Biochemist: The target is the ELM2 domain of mouse transcriptional-regulating factor 1.

Target sequence: PRINIGLRFQAEIPELQDVSALAQDTHRATLVWKPWPELENQALQQQVENLLNLCCSSALPGGGTNSEFALHSLFEAKGDVMATLEMLLLRK

Starting minibinder sequence: HLSPRDQFIRFAFLNGYNLYVLIDPDGNRVRLAYREDDDPDDPDNVIVRVHVLIIRPDGTVSLRYFQRVLPRR

The predicted pose of the binder on its target:
């Protein structure tokens, strides 16, 4: 999809001082999400979006969670949407 | 109505980016959306694309973007 959500923040081209150092910065940063090939499937993308919308809903007991935690939980569950949903709903 | 952080996370997911988190020495909460694309002009290279969301301790945010052509690993 060609959603411009990130581009709304006015991309700044590049203050990149050292692209090699940036690539190495990913070693110092914690990986919290990595897409896998099956996510090219639009129906699965929609399931993940539905998961994020549900888990961040203020209608849940405790006010839900944020998109970052939900997406990382899905990453930890190796893409198992239902297991992720159970974990997020029960953790409250 | 999503926060800037949630908008960034959704953007990274929808556009196929790896997402990294870190806290820099100044206490900024930083998010990186990183991906490599094939260079259509040279199969020995990739295009590295990075969006950076910087969340300062006072809650203000900045968004940066850069890209660079690098040799494929």
């Amino acid at each position: 999809p060609r959603i411009n959500i990130g581009l709304r923040f006015q991309a700044e081209i590049p203050e990149l001082q050292d692209v090699s150092a940036l690539a190495q910065d990913t070693h110092r940063a914690t990986l919290v999400w990595k897409p896998w090939p099956e996510l090219e499937n639009q129906a699965l993308q929609q399931q993940v979006e539905n998961l994020l919308n549900l888990c961040c809903s203020s209608a849940l007991p405790g006010g839900g969670t944020n998109s970052e935690f939900a997406l990382h939980s899905l990453f930890e569950a190796k893409g198992d949407v239902m297991a992720t949903l159970e974990m997020l709903l029960l953790r409250k | 109505h999503l926060s800037p952080r949630d908008q960034f996370i959704r953007f990274a997911f929808l556009n196929g980016y790896n997402l990294y988190v870190l806290i820099d020495p100044d206490g900024n909460r930083v998010r990186l959306a990183y991906r490599e694309d094939d260079d259509p002009d040279d199969p020995d290279n990739v295009i590295v694309r990075v969006h950076v969301l910087i969340i300062r301790p006072d809650g203000t945010v900045s968004l940066r973007y850069f890209q660079r052509v690098l040799p494929r690993r």

Structural biologist: Every structure and outcome here is predicted, and none is measured.

Biochemist: Is the binder variant L22K/V48L an improvement or a regression over the start?

Structural biologist: A predicted regression, so the start remains the baseline. Binder L22, on strand 1, rests against target A29. Lysine keeps that contact but lies near the target's positive R28, while binder L48 reaches target V19 as the pose shifts. Charge repulsion may hurt in this particular pose, but the two mutations cannot be judged separately.

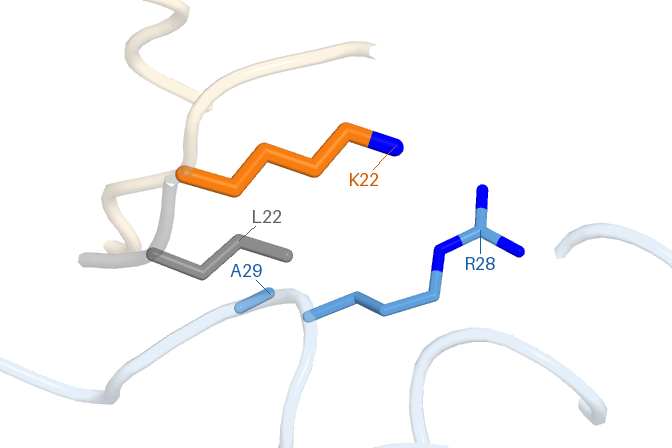
Binder L22K beside target R28 and A29, with the old side chain gray, the new one orange and target residues blue. Each close-up shows one of several predicted models, with close polar atoms joined by dashes; the text goes by what most predictions agree on, which may be fewer bonds.

Biochemist: Which direction does binding move with V21H/R68W?

Structural biologist: Sharply downward in the prediction. Binder V21 forms a backbone hydrogen bond with target T30 and packs against V32, whereas binder R68 only grazes target L16. The variant cannot be placed reliably. Histidine might disturb the strand pairing, but the bulky tryptophan could also be responsible.

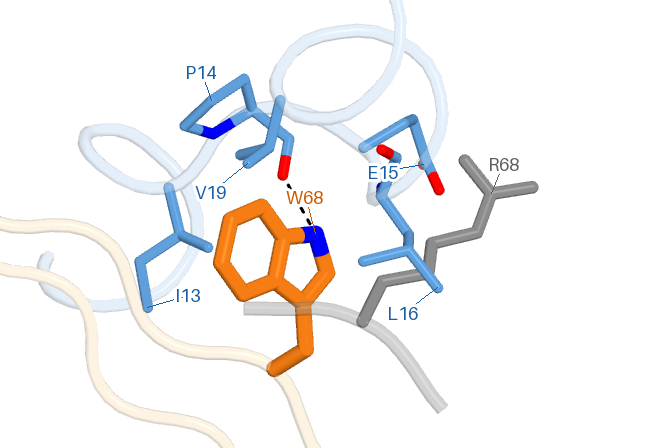
Binder R68W with target I13, P14, E15, L16 and V19.

Biochemist: Following L14R/L70V, how does the binder compare with the baseline?

Structural biologist: It is predicted to bind better and becomes the baseline. On helix 1, binder L14 lies against target P1 and E49. Arginine makes a salt bridge with E49, and binder R10 joins it in the shifted pose. Position 70 has no lasting contact either way, so complementing that acid is the likelier explanation.

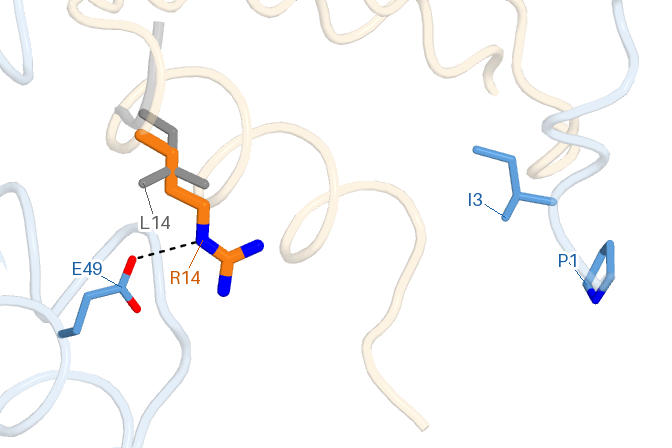
Binder L14R with target P1, I3 and E49.

Biochemist: Is N18T/L63F a favorable change?

Structural biologist: No, it is predicted to be unfavorable. Binder position 18 touches target K34 with either side chain. On strand 4, however, binder L63 contacts target F9, while phenylalanine merely brushes target P1. The binder also moves, and its R31 stops packing against target E68. Either loss could contribute.

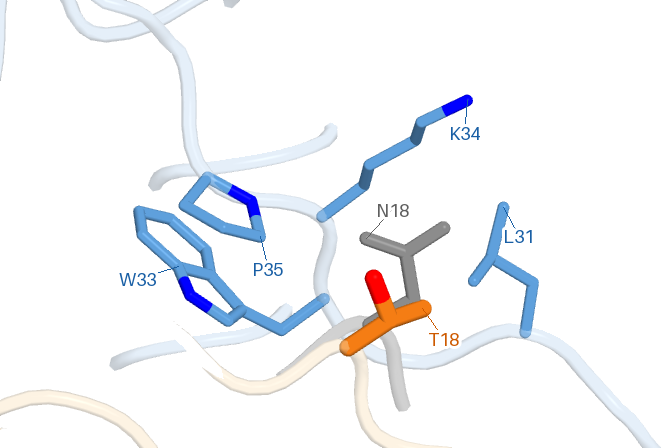
Binder N18T with target L31, W33, K34 and P35.

Biochemist: Is N18T/F66Y an improvement or a regression?

Structural biologist: Neither; predicted binding is on par, and the baseline stays. Threonine again keeps the contact with target K34. Binder F66 sits against target L16, V19, S20 and A23, and tyrosine, in a shifted pose, against I13, P14 and V19, perhaps an even trade. This also hints that L63F is the costlier half of the previous pair.

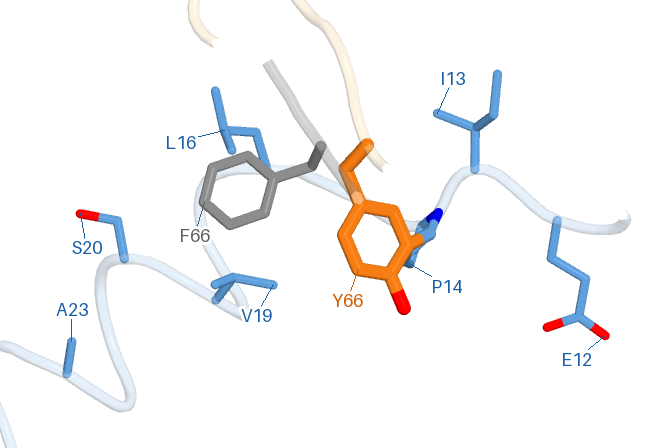
Binder F66Y with target I13, P14, L16, V19, S20 and A23.

Biochemist: Which way does binding go with F13L/F66Y?

Structural biologist: Downward, as modelled. Binder F13, on helix 1, nestles among target W33, L39, Q45, V48, E49 and L71. Leucine reaches only W33 and V48. The tyrosine meets target F9, P14 and V19. Since F66Y appears tolerated in the previous variant, I suspect leucine underfills this largely hydrophobic pocket.

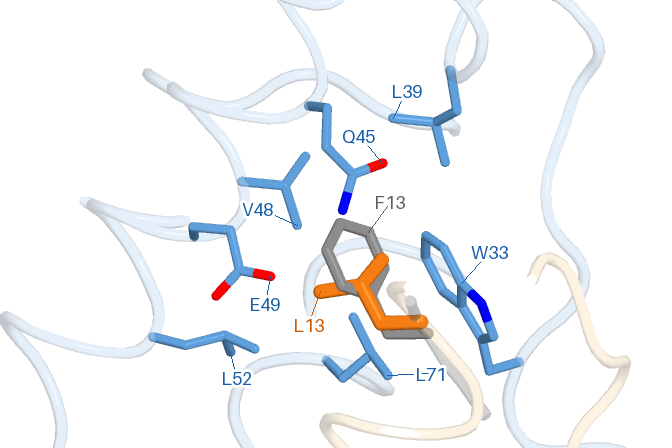
Binder F13L with target W33, L39, Q45, V48, E49 and L71.

Biochemist: How does F13M/R31L compare with the baseline?

Structural biologist: It is expected to bind far worse. Methionine retains much of the pocket but loses target L39 and Q45. On strand 2, binder R31 forms a salt bridge with target E68, which the uncharged leucine hardly reaches. Losing the aromatic ring and losing the charge pair may both matter, in unknown proportions.

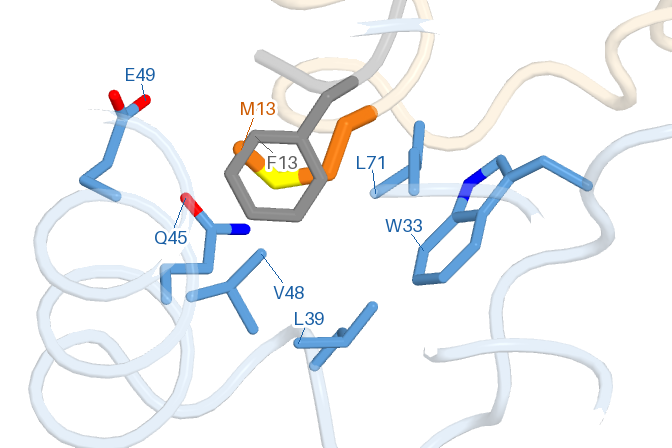
Binder F13M with target W33, L39, Q45, V48, E49 and L71.

Biochemist: Could you say whether L22K/V50H favors binding?

Structural biologist: Yes, it does in the prediction, and both mutations enter the baseline. Binder K22 keeps leucine's contact with target A29 and adds a salt bridge to D25 in the same loop. Binder position 50 touches target A23 as valine or histidine. Here the lysine finds an acid, whereas in L22K/V48L it sits by an arginine. That may explain the contrast, although the accompanying mutations differ too.

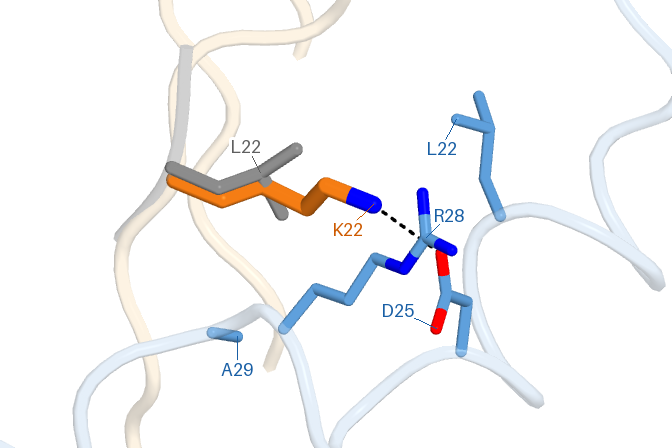
Binder L22K with the target's L22, D25, R28 and A29.

Biochemist: Does I9K/R56V improve on that baseline or fall behind it?

Structural biologist: It falls far behind in computed binding. Binder I9, on helix 1, fits against target S67, E68 and L71, while binder R56 has no consistent partner. No trustworthy pose emerges, so I can only infer that a long, charged side chain is hard to bury at position 9, even with an acid nearby.

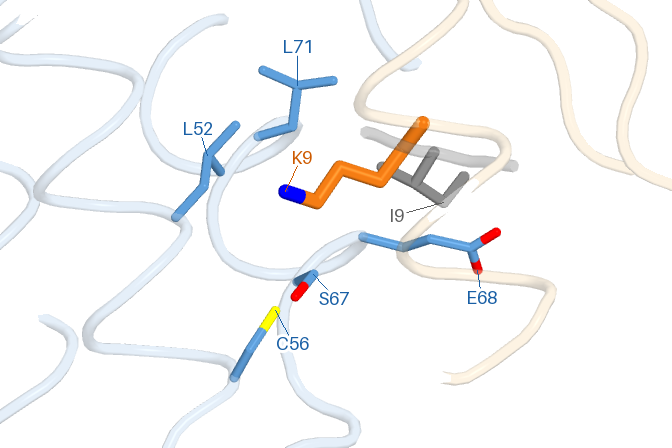
Binder I9K with target L52, C56, S67, E68 and L71.

Biochemist: Where does binding move with N18S/Y65F?

Structural biologist: Nowhere; the prediction stays flat, and neither mutation is kept. Binder N18 packs against target K34, whereas serine skims L31, W33, K34 and P35. Binder position 65 goes from grazing target I3 to resting on P1 and R2. These look like modest exchanges at the edge of the interface.

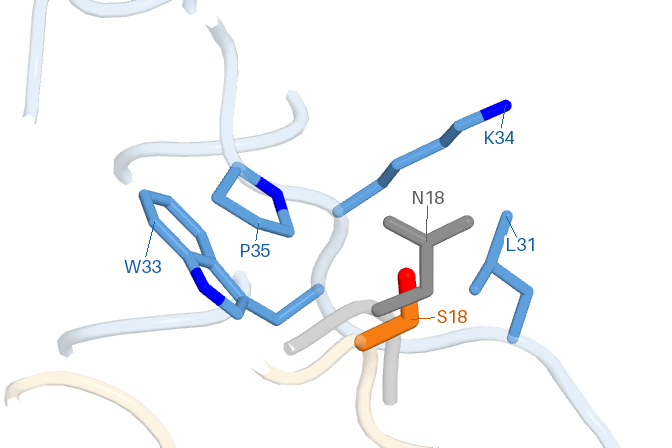
Binder N18S with target L31, W33, K34 and P35.

Biochemist: After Y20E/I54V, how does the binder compare?

Structural biologist: It is predicted to bind comparably, so the baseline stands. Glutamate contacts target A29, T30 and L31 just as binder Y20 does, suggesting that the ring is dispensable. Binder position 54 loses a faint touch on target L22. As the pose shifts, binder K22 trades its salt bridge for hydrogen bonds to the backbone of target L22 and D25.

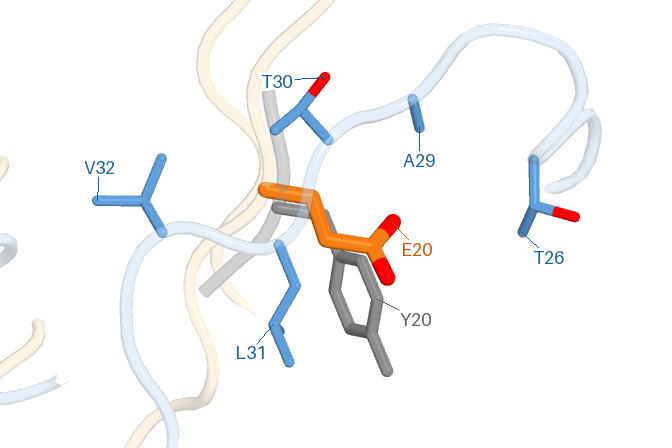
Binder Y20E with target T26, A29, T30, L31 and V32.

Biochemist: Would you call I9A/V48L favorable?

Structural biologist: Yes, slightly, according to the prediction, and it becomes the baseline. Alanine keeps the contact with target E68 but gives up S67 and L71, and binder position 48 makes no persistent contact before or after. Meanwhile, binder R5 gains packing against target N66 and E68, and binder D6 against N66. A smaller residue may let helix 1 settle differently, though an indirect effect of V48L is possible.

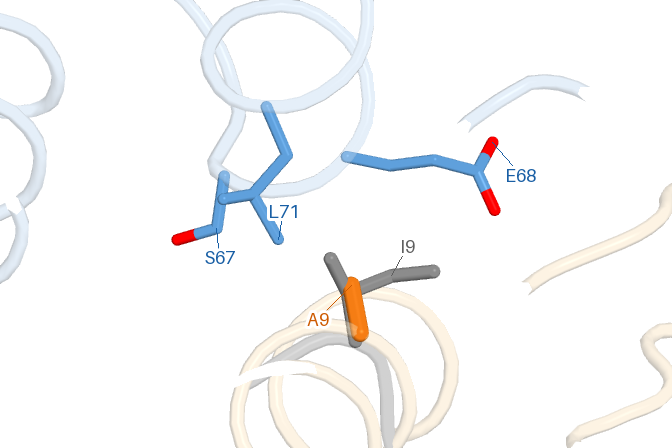
Binder I9A with target S67, E68 and L71.

Biochemist: Is D6N/L32M a step forward or back?

Structural biologist: Neither; modelled binding is level, and the baseline holds. Like binder D6, asparagine hydrogen bonds to the backbone of target S67 and E68, so those bonds seem not to require a charge. Binder position 32 exchanges target A23 for T26.

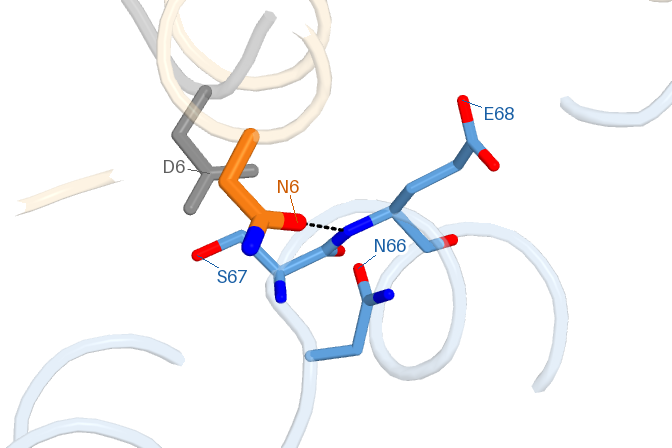
Binder D6N with target N66, S67 and E68.

Biochemist: In which direction does I23P/R31L take binding?

Structural biologist: Downward, by prediction, so it is not carried forward. Binder I23 has no stable contact, while proline touches target R28. R31L again removes the salt bridge to target E68, and although binder R5 forms one instead, binder D6 loses its bond to that residue's backbone. Both variants containing R31L suffer, which suggests the arginine matters, but proline could also distort strand 1.

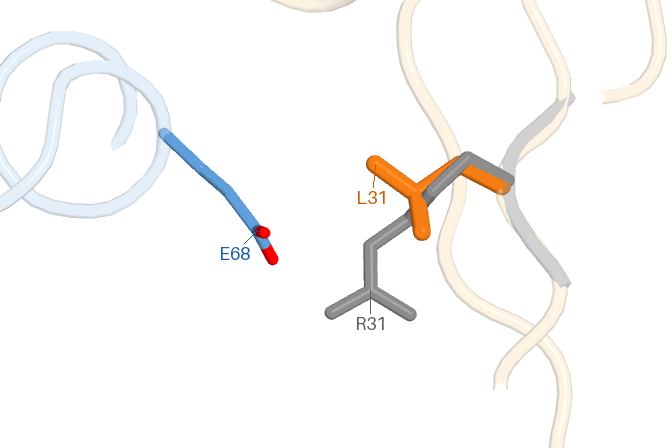
Binder R31L with target E68.

Biochemist: Which design ranks highest overall?

Structural biologist: The one carrying I9A/L14R/L22K/V48L/V50H/L70V. It is predicted to bind far better than the start, with a confidently modelled interface.

Final sequence: HLSPRDQFARFAFRNGYNLYVKIDPDGNRVRLAYREDDDPDDPDNVILRHHVLIIRPDGTVSLRYFQRVVPRR

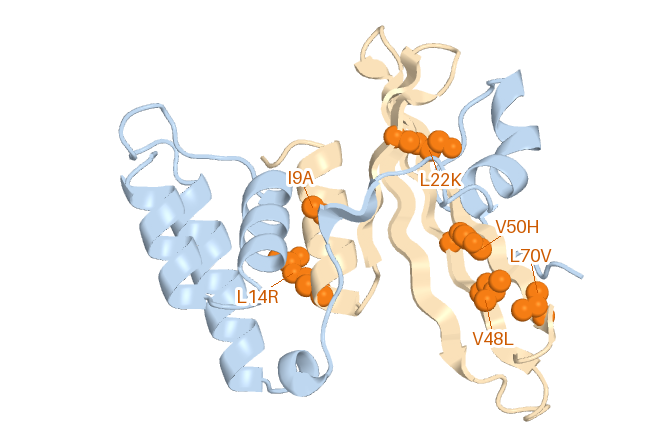
The whole final complex, with the target pale blue, the binder pale orange and side chains that differ from the start as orange spheres.

Biochemist: What does this target want from a binder?

Structural biologist: The predictions favor a helix and a strand working together. On binder helix 1, F13 fills the pocket around target W33, V48 and L71, D6 hydrogen bonds to the backbone of target S67 and E68, and R10 bonds to target L52, N53 and S67. Small, nonpolar alanine suffices at binder position 9. On strand 1, binder L19 pairs its backbone with target V32 and W33, and binder V21 with target T30.

Around that core, they favor positive side chains facing the target's acids: binder R14 with E49, K22 with D25 and R31 with E68. Binder positions 18, 20, 32, 65 and 66 appear more forgiving. Because the mutations come in pairs, individual preferences remain inferences, but the predictions argue against replacing the binder's F13 ring with leucine or methionine, putting lysine at 9, removing the charge at 31, or introducing histidine at 21 or proline at 23 in the pairing strand.